An exposed protein surface poses an awkward chemical problem: a binder has to cover its greasy side chains while replacing the water around the polar groups between them. The target here is a peptidase inhibitor family I36 protein from Nocardia, whose site mixes both kinds of chemistry across strands and loops. The binder is a 126-residue nanobody.

Target sequence: MFLVGAPEAAAAPSCPNGSVCMWTGANYTGRMLEWIPVVDSTSCVLTYPKGGAARSVVNRSGQSLTFWESSNCNGRHTNGATSFSDLGFDAYSVHWCRQC

Starting nanobody: EVQLVESGGGLVQAGGSLRLFCAASGFTLSDYAVAWLRQAPGKRREWVADIDYDGKTRYADSVKDRFTISRDNAKNTVSLQMNSLKPEDTAIYFCARNTDPDDNGFGFLVTSDAYWGQGTQVTVSS

Here is the predicted structure of the unmutated complex.
Amino acid sequence: MFLVGAPEAAAAPSCPNGSVCMWTGANYTGRMLEWIPVVDSTSCVLTYPKGGAARSVVNRSGQSLTFWESSNCNGRHTNGATSFSDLGFDAYSVHWCRQC
Amino acid sequence: EVQLVESGGGLVQAGGSLRLFCAASGFTLSDYAVAWLRQAPGKRREWVADIDYDGKTRYADSVKDRFTISRDNAKNTVSLQMNSLKPEDTAIYFCARNTDPDDNGFGFLVTSDAYWGQGTQVTVSS
């Protein structure tokens, strides 16, 4: 479903297998964005390329992710966990490494 | 309205071939990268192949040398030729267009704010 402005994601963890799903609000609320990984990357990337930040995450990709407060992978960040009902900060970037 | 419609799916014997098509309406497909992804029942959705607007192609290791992605800008379509099909290729196949024409390709990921087709079923019997 690609509709912008979909109803709140009250029924979180409906994230597809192999994907990472992010929400702008805690507890899987707000605007949802799904990532489907294509190739390995160690680069720092924006959580919401068109603007916004992640506050909750379901990671079903099988890959390790670090979510960062800044847009350039600096500041507060998560440690090792794969899913969060509340990151504790607004995350503007993420760094991932399939082989880390 | 921007739309992508997949076609060409069906039932085929192992070792056989199918050609999938992704037809675009409401936009000029030659300005965008297009990807094929697939999802088998109970399996992870996986990227299969993509082609950028310059015609450069990338393939998942599982389909390399068996599948060929190509574009036909005159027909506003992208196709996926699938040869030497195996039962593990059974899936719903989706095409997707990247969101931003300034981005040449999909980079490291496809996002839900990409434009997606509804999918076409491919079933490979042994």
């Amino acid at each position: 479903m690609f509709l912008v402005g979909a109803p709140e994601a009250a029924a979180a963890p409906s994230c597809p297998n192999g994907s990472v799903c992010m929400w702008t609000g805690a507890n899987y609320t707000g605007r949802m964005l799904e990532w489907i990984p294509v190739v390995d990357s160690t680069s720092c990337v924006l959580t919401y390329p068109k603007g916004g930040a992640a506050r909750s995450v379901v990671n079903r990709s099988g890959q390790s992710l670090t979510f960062w407060e800044s847009s350039n992978c600096n500041g507060r960040h998560t440690n090792g966990a794969t899913s969060f009902s509340d990151l504790g900060f607004d995350a503007y970037s993420v760094h991932w490494c399939r082989q880390c | 309205e921007v739309q992508l419609v997949e076609s060409g799916g069906g039932l085929v014997q192992a070792g056989g071939s199918l050609r999938l098509f992704c037809a675009a309406s409401g936009f000029t497909l030659s300005d965008y990268a297009v990807a094929w992804l697939r999802q088998a029942p109970g399996k992870r959705r996986e990227w299969v192949a993509d082609i950028d607007y310059d015609g450069k192609t990338r393939y998942a290791d599982s389909v390399k040398d068996r599948f060929t992605i190509s574009r036909d800008n005159a027909k506003n379509t992208v196709s996926l030729q699938m040869n030497s099909l195996k039962p593990e290729d059974t899936a719903i196949y989706f095409c997707a267009r990247n969101t931003d024409p300034d981005d040449n390709g999909f980079g490291f990921l496809v996002t839900s704010d990409a434009y997606w087709g509804q999918g076409t079923q491919v079933t490979v019997s042994s």

None of these nanobodies has been made or assayed, so all structures and binding effects are predictions. Each step applies one or two swaps to the best design so far, called the reference. Numbering runs sequentially along each chain and follows no antibody scheme.

## Step 1: Thr111Leu

The binder's Thr111, in CDR3, rests against target Leu33. Relative to the starting design, Thr111Leu is likely to benefit binding, and it is kept.

Leu111 contacts target Glu34 and Ile36 and forms a backbone hydrogen bond with Glu34. The binder's backbone bond to target Val38 also passes from Phe108 to Gly107. This suggests that leucine settles CDR3 into a different alignment along the target strand.

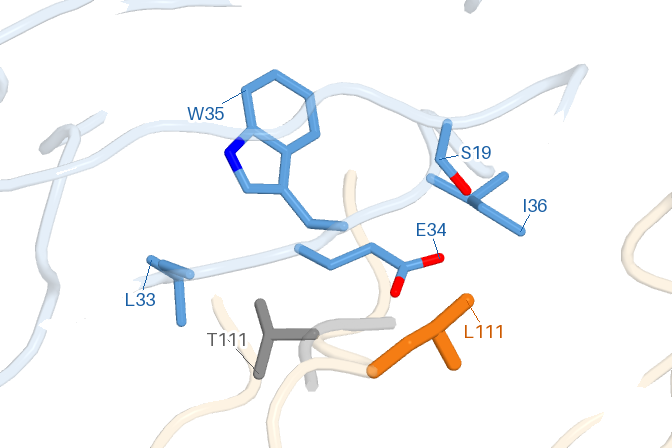
Thr111Leu, with the old side chain in gray, the new one in orange, and target residues including Leu33, Glu34 and Ile36 in blue. Throughout, dashed lines are the polar contacts of just the one model drawn; only those that persist from model to model count as bonds in the text.

## Step 2: Asp50Ser/Phe106Tyr

Asp50 in CDR2 has no lasting target contact, while Phe106 in CDR3 touches target Ser43. Under Asp50Ser/Phe106Tyr, the interface is predicted to become stronger, so both swaps carry forward.

The pose shifts, bringing binder Ser50 and Ala33 against target Val38, while Tyr106 has no consistent partner. Removing a charge beside a hydrophobic valine could explain the gain, but neither swap is tested alone.

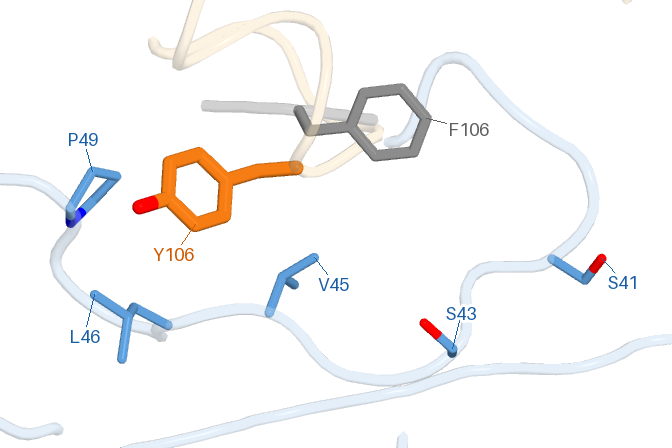
Phe106Tyr, with target Ser41, Ser43, Val45, Leu46 and Pro49.

## Step 3: Tyr106Phe/Asp113Tyr

In CDR3, Tyr106 makes no regular contact and Asp113 only grazes target Lys50. The computed verdict on Tyr106Phe/Asp113Tyr is greatly reduced binding, and the reference stands.

No reliable bound arrangement emerges. Losing a negative charge near the lysine may matter, as may losing the hydroxyl at 106.

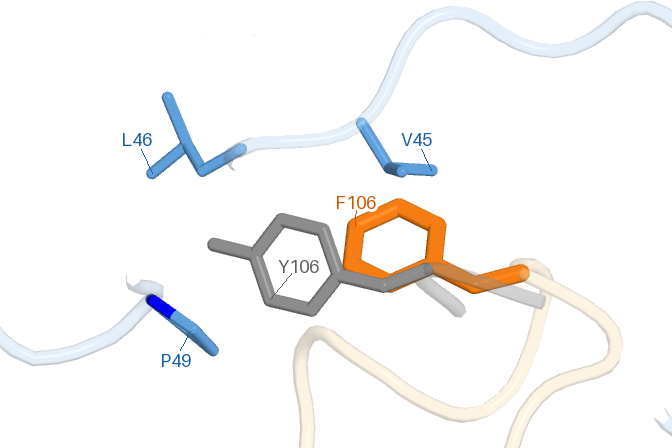
Tyr106Phe, with target Val45, Leu46 and Pro49.

## Step 4: Ser50Phe

The binder's Ser50 sits against target Val38. Note that Ser50Phe is expected to weaken the complex substantially, so it is dropped.

Phe50 still reaches that valine, and binder Arg58 gains contacts with it, but binder Ala33 loses its own. Framework Arg44 gives up a hydrogen bond to target Ser14 and approaches the like-charged target Arg60. The ring is probably too bulky for this spot.

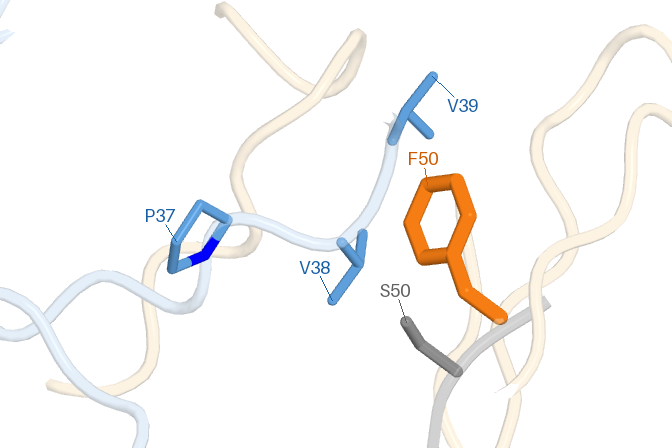
Ser50Phe, with target Pro37, Val38 and Val39.

## Step 5: Tyr106Phe/Gly107Asn

Binder Tyr106 lacks a steady partner, and its neighbor Gly107 pairs backbone to backbone with target Val38. Tyr106Phe/Gly107Asn is likely to be highly detrimental to binding, and is not kept.

Asn107 retains the backbone bond, hydrogen-bonds to target Ser41 and touches target Val45 and Trp96. Phe106 brushes target Val38, while binder Asp52 loses target Val39. These mostly added contacts do not explain so large a drop.

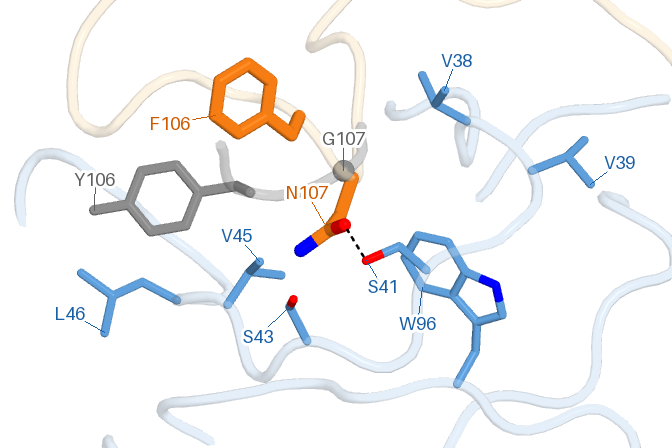
Tyr106Phe/Gly107Asn, with target residues including Val38, Ser41, Val45 and Trp96.

## Step 6: Phe108Leu/Leu111Ser

CDR3's Phe108 nestles among target Trp35, Val45, Pro49 and Trp96. Leu111 contacts target Ile36 and pairs with the Glu34 backbone. Under Phe108Leu/Leu111Ser, the modelled interface becomes much weaker, and both swaps are discarded.

The pose moves and Ser111 disengages. The backbone bonds to target Ile36 and Glu34 pass from binder positions 109 and 111 to 108 and 110, and Gly107 loses its bond. CDR3 appears to slip by one residue when these two hydrophobic anchors are trimmed.

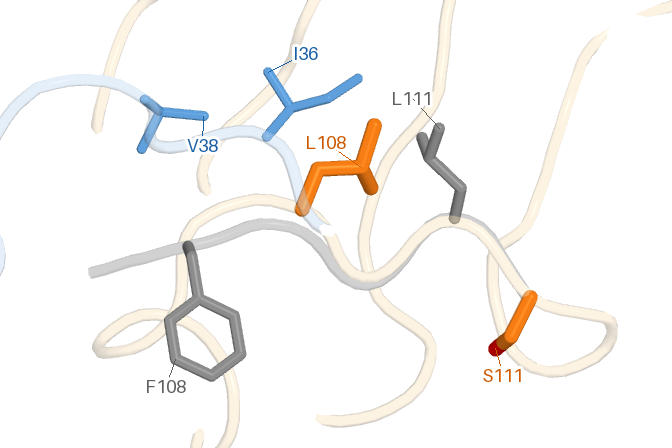
Phe108Leu/Leu111Ser, with the old binder laid onto the new pose beside target Ile36 and Val38.

## Step 7: Tyr106Phe/Leu109Tyr

Binder Tyr106 has no persistent contact, whereas Leu109, further along CDR3, shares a backbone hydrogen bond with target Ile36. The predicted verdict on Tyr106Phe/Leu109Tyr is sharply reduced binding, leaving the reference unchanged.

The complex cannot be placed with confidence. Tyrosine may fit poorly at 109, but all three pairs containing Tyr106Phe have fared badly, so that shared swap is also a suspect.

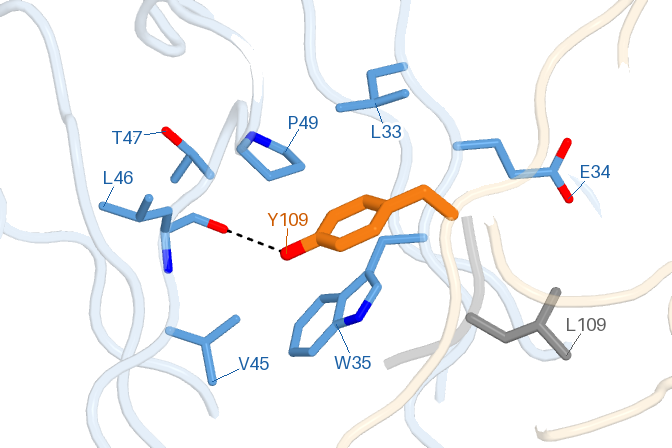
Leu109Tyr, with target residues including Leu33, Trp35, Val45 and Pro49.

## Step 8: Gly105Pro

Gly105 lies in CDR3 without a stable target contact. Relative to the reference, Gly105Pro is likely to hurt binding, and glycine stays.

Proline makes no stable contact either, so the interface offers no explanation. Its ring may restrict a backbone shape that the loop needs.

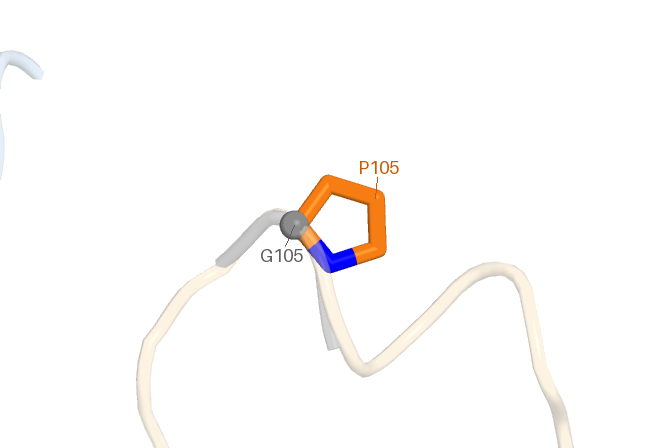
Gly105Pro, with no target residue close enough to be drawn.

## Step 9: Asp52Tyr

Asp52 in CDR2 leans on target Val39. Under Asp52Tyr, the interface is expected to become far weaker, and the swap is set aside.

Tyr52 touches target Val38 and Val39 and hydrogen-bonds to the latter's backbone. However, binder Arg44 and Arg58 lose their bonds to the target backbone at Ser14 and Pro37. Accommodating the ring seems to cost more elsewhere than it earns locally.

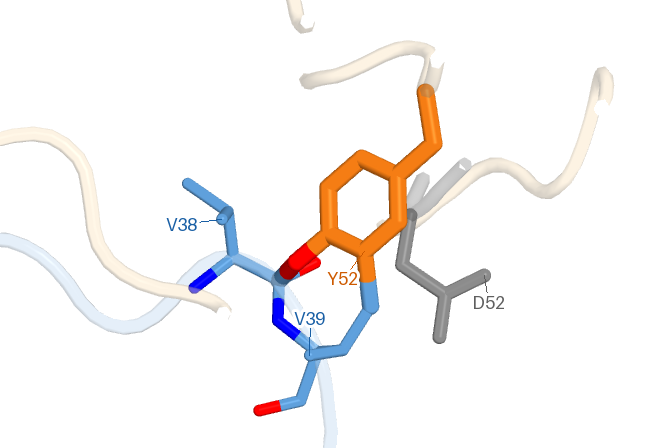
Asp52Tyr, with target Val38 and Val39.

## Step 10: Val110Ala/Leu111Thr

In CDR3, Val110 covers target Leu33, and Leu111 lies against target Glu34 and Ile36. The computed verdict on Val110Ala/Leu111Thr is a large loss of binding, so the reference holds.

There is no dependable pose to inspect. The pair reverses the favorable swap from step 1 and shrinks its neighbor, plausibly leaving too little hydrophobic surface against the strand.

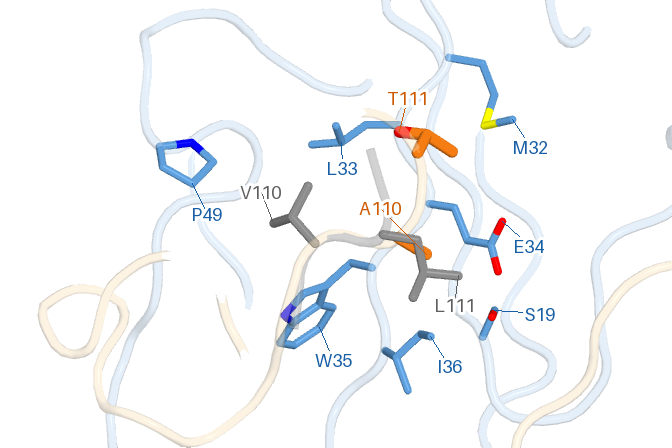
Val110Ala/Leu111Thr, with target residues including Leu33, Glu34 and Ile36.

## Step 11: Tyr106Trp/Gly107Phe

Binder Tyr106 has no regular partner, and Gly107 offers only its backbone bond to target Val38. Tyr106Trp/Gly107Phe is expected to weaken the complex and is not adopted.

Phe107 preserves that bond and reaches target Val39, Thr42, Val45 and Trp96, while Trp106 skims target Val38 and Val39. The contacts do not account for the decline, which could come from either swap.

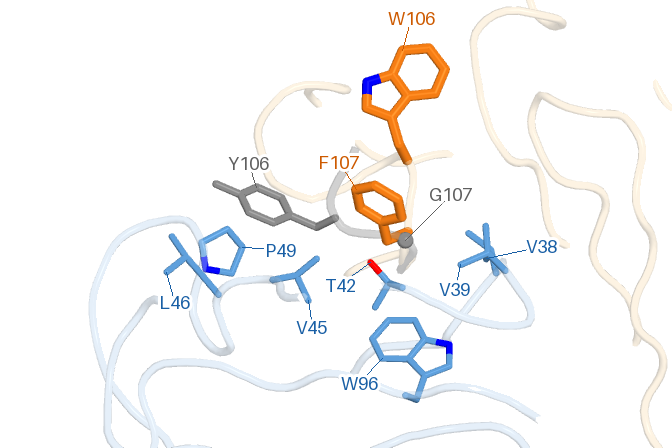
Tyr106Trp/Gly107Phe, with target residues including Val38, Val39, Thr42, Val45 and Trp96.

## Step 12: Phe108Met/Leu109Asp

Binder Phe108 occupies the patch around target Trp35 and Trp96, and Leu109 pairs with the backbone of target Ile36. Phe108Met/Leu109Asp is likely to be very damaging to binding, and neither swap is retained.

No convincing pose results. Aspartate is a poor strand former and costly to strip of water, making it a plausible cause, although methionine may contribute.

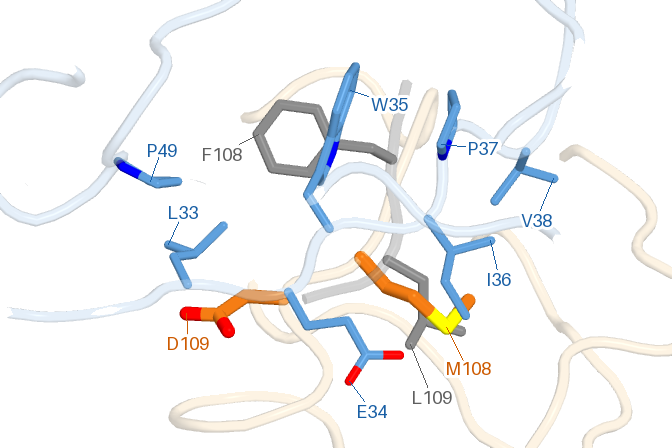
Phe108Met/Leu109Asp, with target residues including Trp35, Ile36 and Pro49.

## Step 13: Leu109Lys

Here Leu109, the binder's backbone partner for target Ile36, changes alone. Under Leu109Lys, the interface is predicted to become much weaker, so leucine remains.

Again the bound arrangement is uncertain. Lysine has the same backbone groups, so the side chain evidently matters, perhaps because a charge is unwelcome beside this largely nonpolar surface.

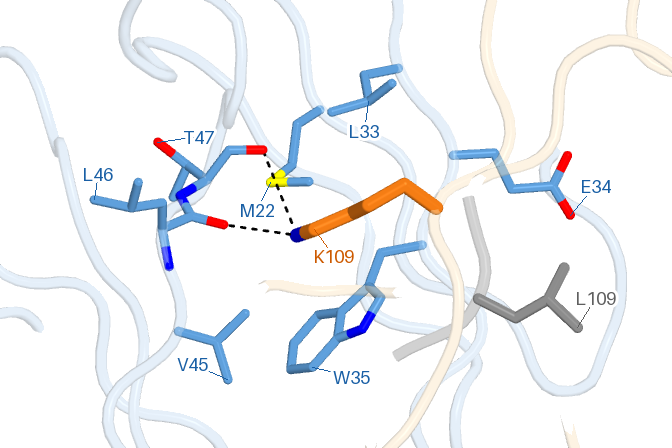
Leu109Lys, with target residues including Leu33, Trp35 and Val45.

## Step 14: Phe108Ile/Val110Leu

Binder Phe108 contacts target Trp35, Val45, Pro49 and Trp96, while Val110 meets target Leu33. The predicted verdict on Phe108Ile/Val110Leu is improved binding, and this becomes the reference.

Ile108 keeps both tryptophans, Leu110 now reaches target Trp35 and Pro49, and binder Asp103 gains a salt bridge to target Lys50. The two side chains seem to share the hydrophobic patch, and isoleucine's preference for strands may help. Their separate contributions are unknown.

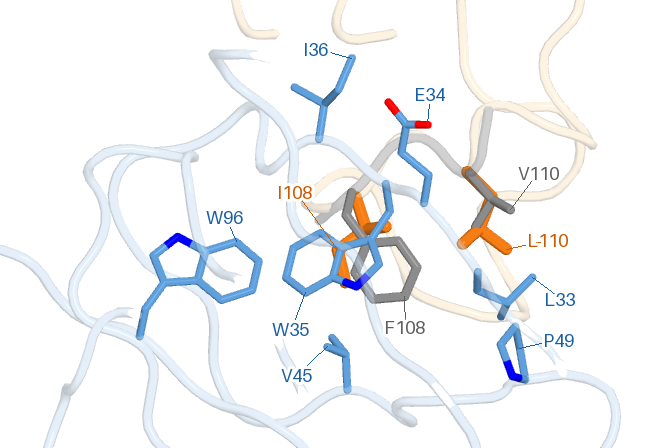
Phe108Ile/Val110Leu, with target residues including Leu33, Trp35, Pro49 and Trp96.

## Step 15: Ala33Leu/Tyr53Phe

The binder's Ala33, in CDR1, touches target Val38, and Tyr53 in CDR2 has no lasting contact. Note that Ala33Leu/Tyr53Phe is expected to weaken the complex, so it is left out.

The new leucine still meets the valine, and Phe53 stays unengaged. Framework Trp47 trades target Gly18 for Val38, and binder Asp61 gains a salt bridge to target Arg98. Crowding around the valine is possible, but the contacts give no clear cause.

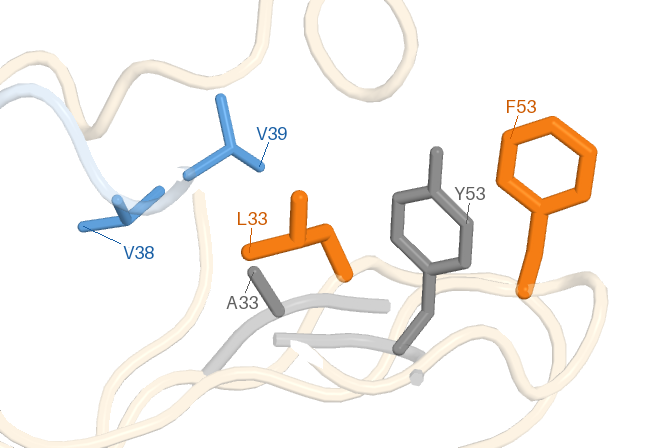
Ala33Leu/Tyr53Phe, with target Val38 and Val39.

## Step 16: Ser50Gly

Ser50 in CDR2 also rests on target Val38. Relative to the reference, Ser50Gly is likely to be strongly detrimental to binding, and serine is retained.

Gly50 hardly reaches the valine, though binder Arg58 gains a hydrogen bond to the backbone of target Ser61. Together with step 4, this suggests a space that phenylalanine overfills and glycine leaves empty.

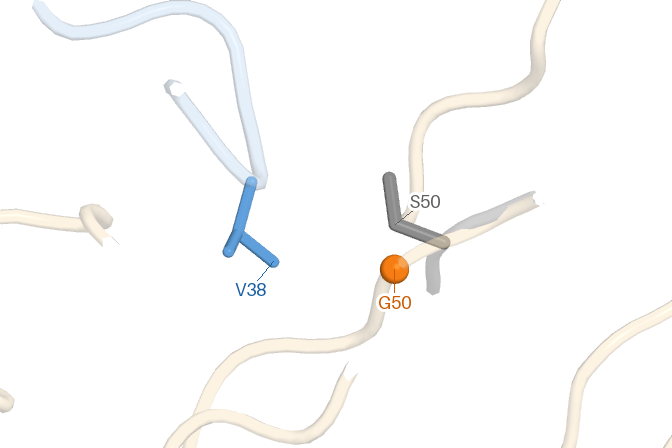
Ser50Gly, with target Val38.

## Step 17: Asn104Val/Leu109Gln

In CDR3, Asn104 has no steady partner and Leu109 bonds to the backbone of target Ile36. Under Asn104Val/Leu109Gln, the computed interface becomes far weaker, and the pair is dropped.

Val104 finds no partner, while Gln109 lies against target Leu33, Trp35 and Pro49. Binder Ile108 takes over the bond to Ile36 and leaves both target tryptophans, and Gly107 loses its backbone bond. This resembles the slip in step 6, possibly prompted by losing leucine at 109.

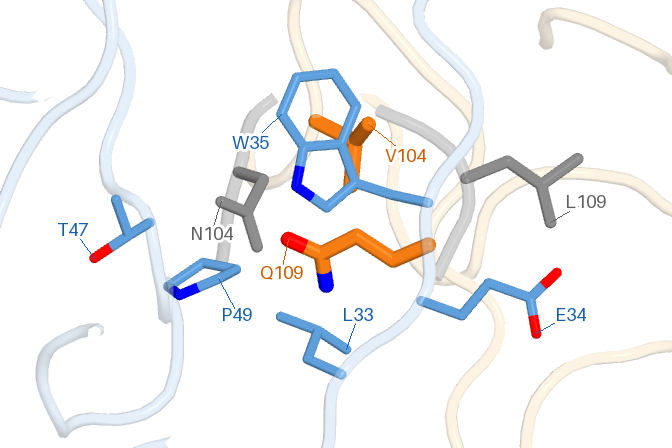
Asn104Val/Leu109Gln, with the old binder laid onto the new pose near target Leu33, Trp35 and Pro49.

## Step 18: Gly107Tyr

Binder Gly107 holds target Val38 through the backbone alone. The predicted verdict on Gly107Tyr is improved binding, and the swap is kept.

Tyr107 maintains that bond and adds contacts with target Val39, Thr42 and Val45. Framework Arg44 and Arg45 gain hydrogen bonds to target Ser14 and Asn17, although Leu110 loses target Trp35 and Pro49, and Leu111 loses target Ile36. The ring probably helps by covering surface that glycine leaves bare. Phenylalanine reaches similar residues in step 11, so that loss may reflect Tyr106Trp, the absent hydroxyl or the different neighbors.

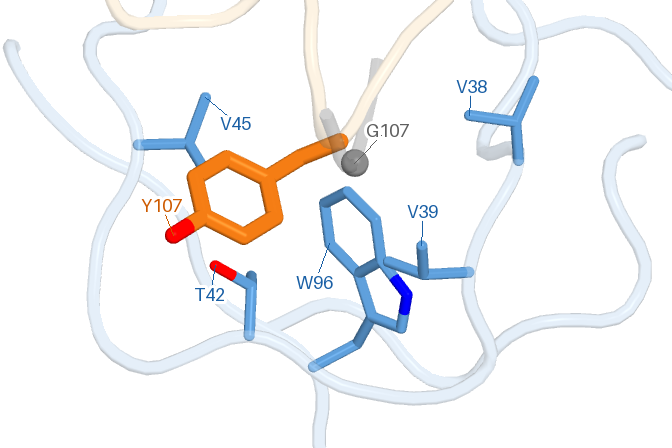
Gly107Tyr, with target Val38, Val39, Thr42, Val45 and Trp96.

## The resulting design and what the target favors

The best design comes from step 18 and carries Asp50Ser/Phe106Tyr/Gly107Tyr/Phe108Ile/Val110Leu/Thr111Leu. It is predicted to bind far better than the start, with a confidently modelled interface.

Final sequence: EVQLVESGGGLVQAGGSLRLFCAASGFTLSDYAVAWLRQAPGKRREWVASIDYDGKTRYADSVKDRFTISRDNAKNTVSLQMNSLKPEDTAIYFCARNTDPDDNGYYILLLSDAYWGQGTQVTVSS

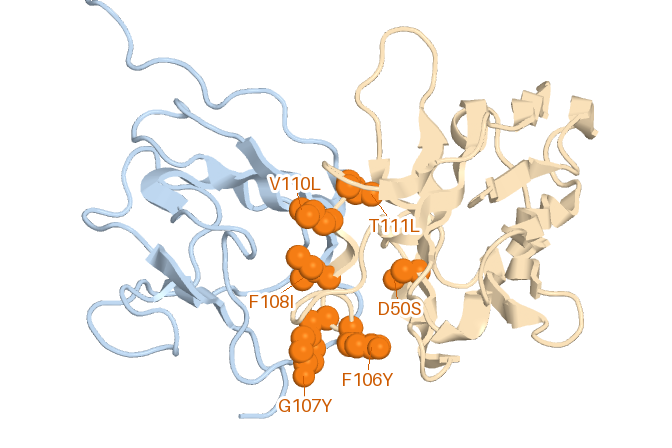
The whole final complex, with the target in pale blue, the binder in pale orange and the side chains that differ from the start as orange spheres.

The predictions favor a CDR3 that runs alongside the target strand, with backbone bonds from binder 107 to target Val38, from 109 to Ile36, and from 111 and 112 to Glu34. The preferred side chains there are largely hydrophobic: tyrosine at 107, isoleucine at 108 against target Trp35 and Trp96, and leucines at 109 through 111. Tyrosine at 106 also looks worth keeping, though it is never tested alone.

Around that core, the models favor small residues near target Val38, namely alanine at binder 33 and serine at 50. Framework residues 44 to 47 hold the target's Ser14 to Gly18 stretch, and binder Arg45, Arg58 and Asp113 form salt bridges with target Glu34, Asp40 and Lys50, respectively.

The predictions argue against aromatic bulk at binder 50 or 52, glycine at 50, proline at 105, and charged or polar replacements for Leu109. They also disfavor changes that slide CDR3 out of register, even when new contacts appear along the way.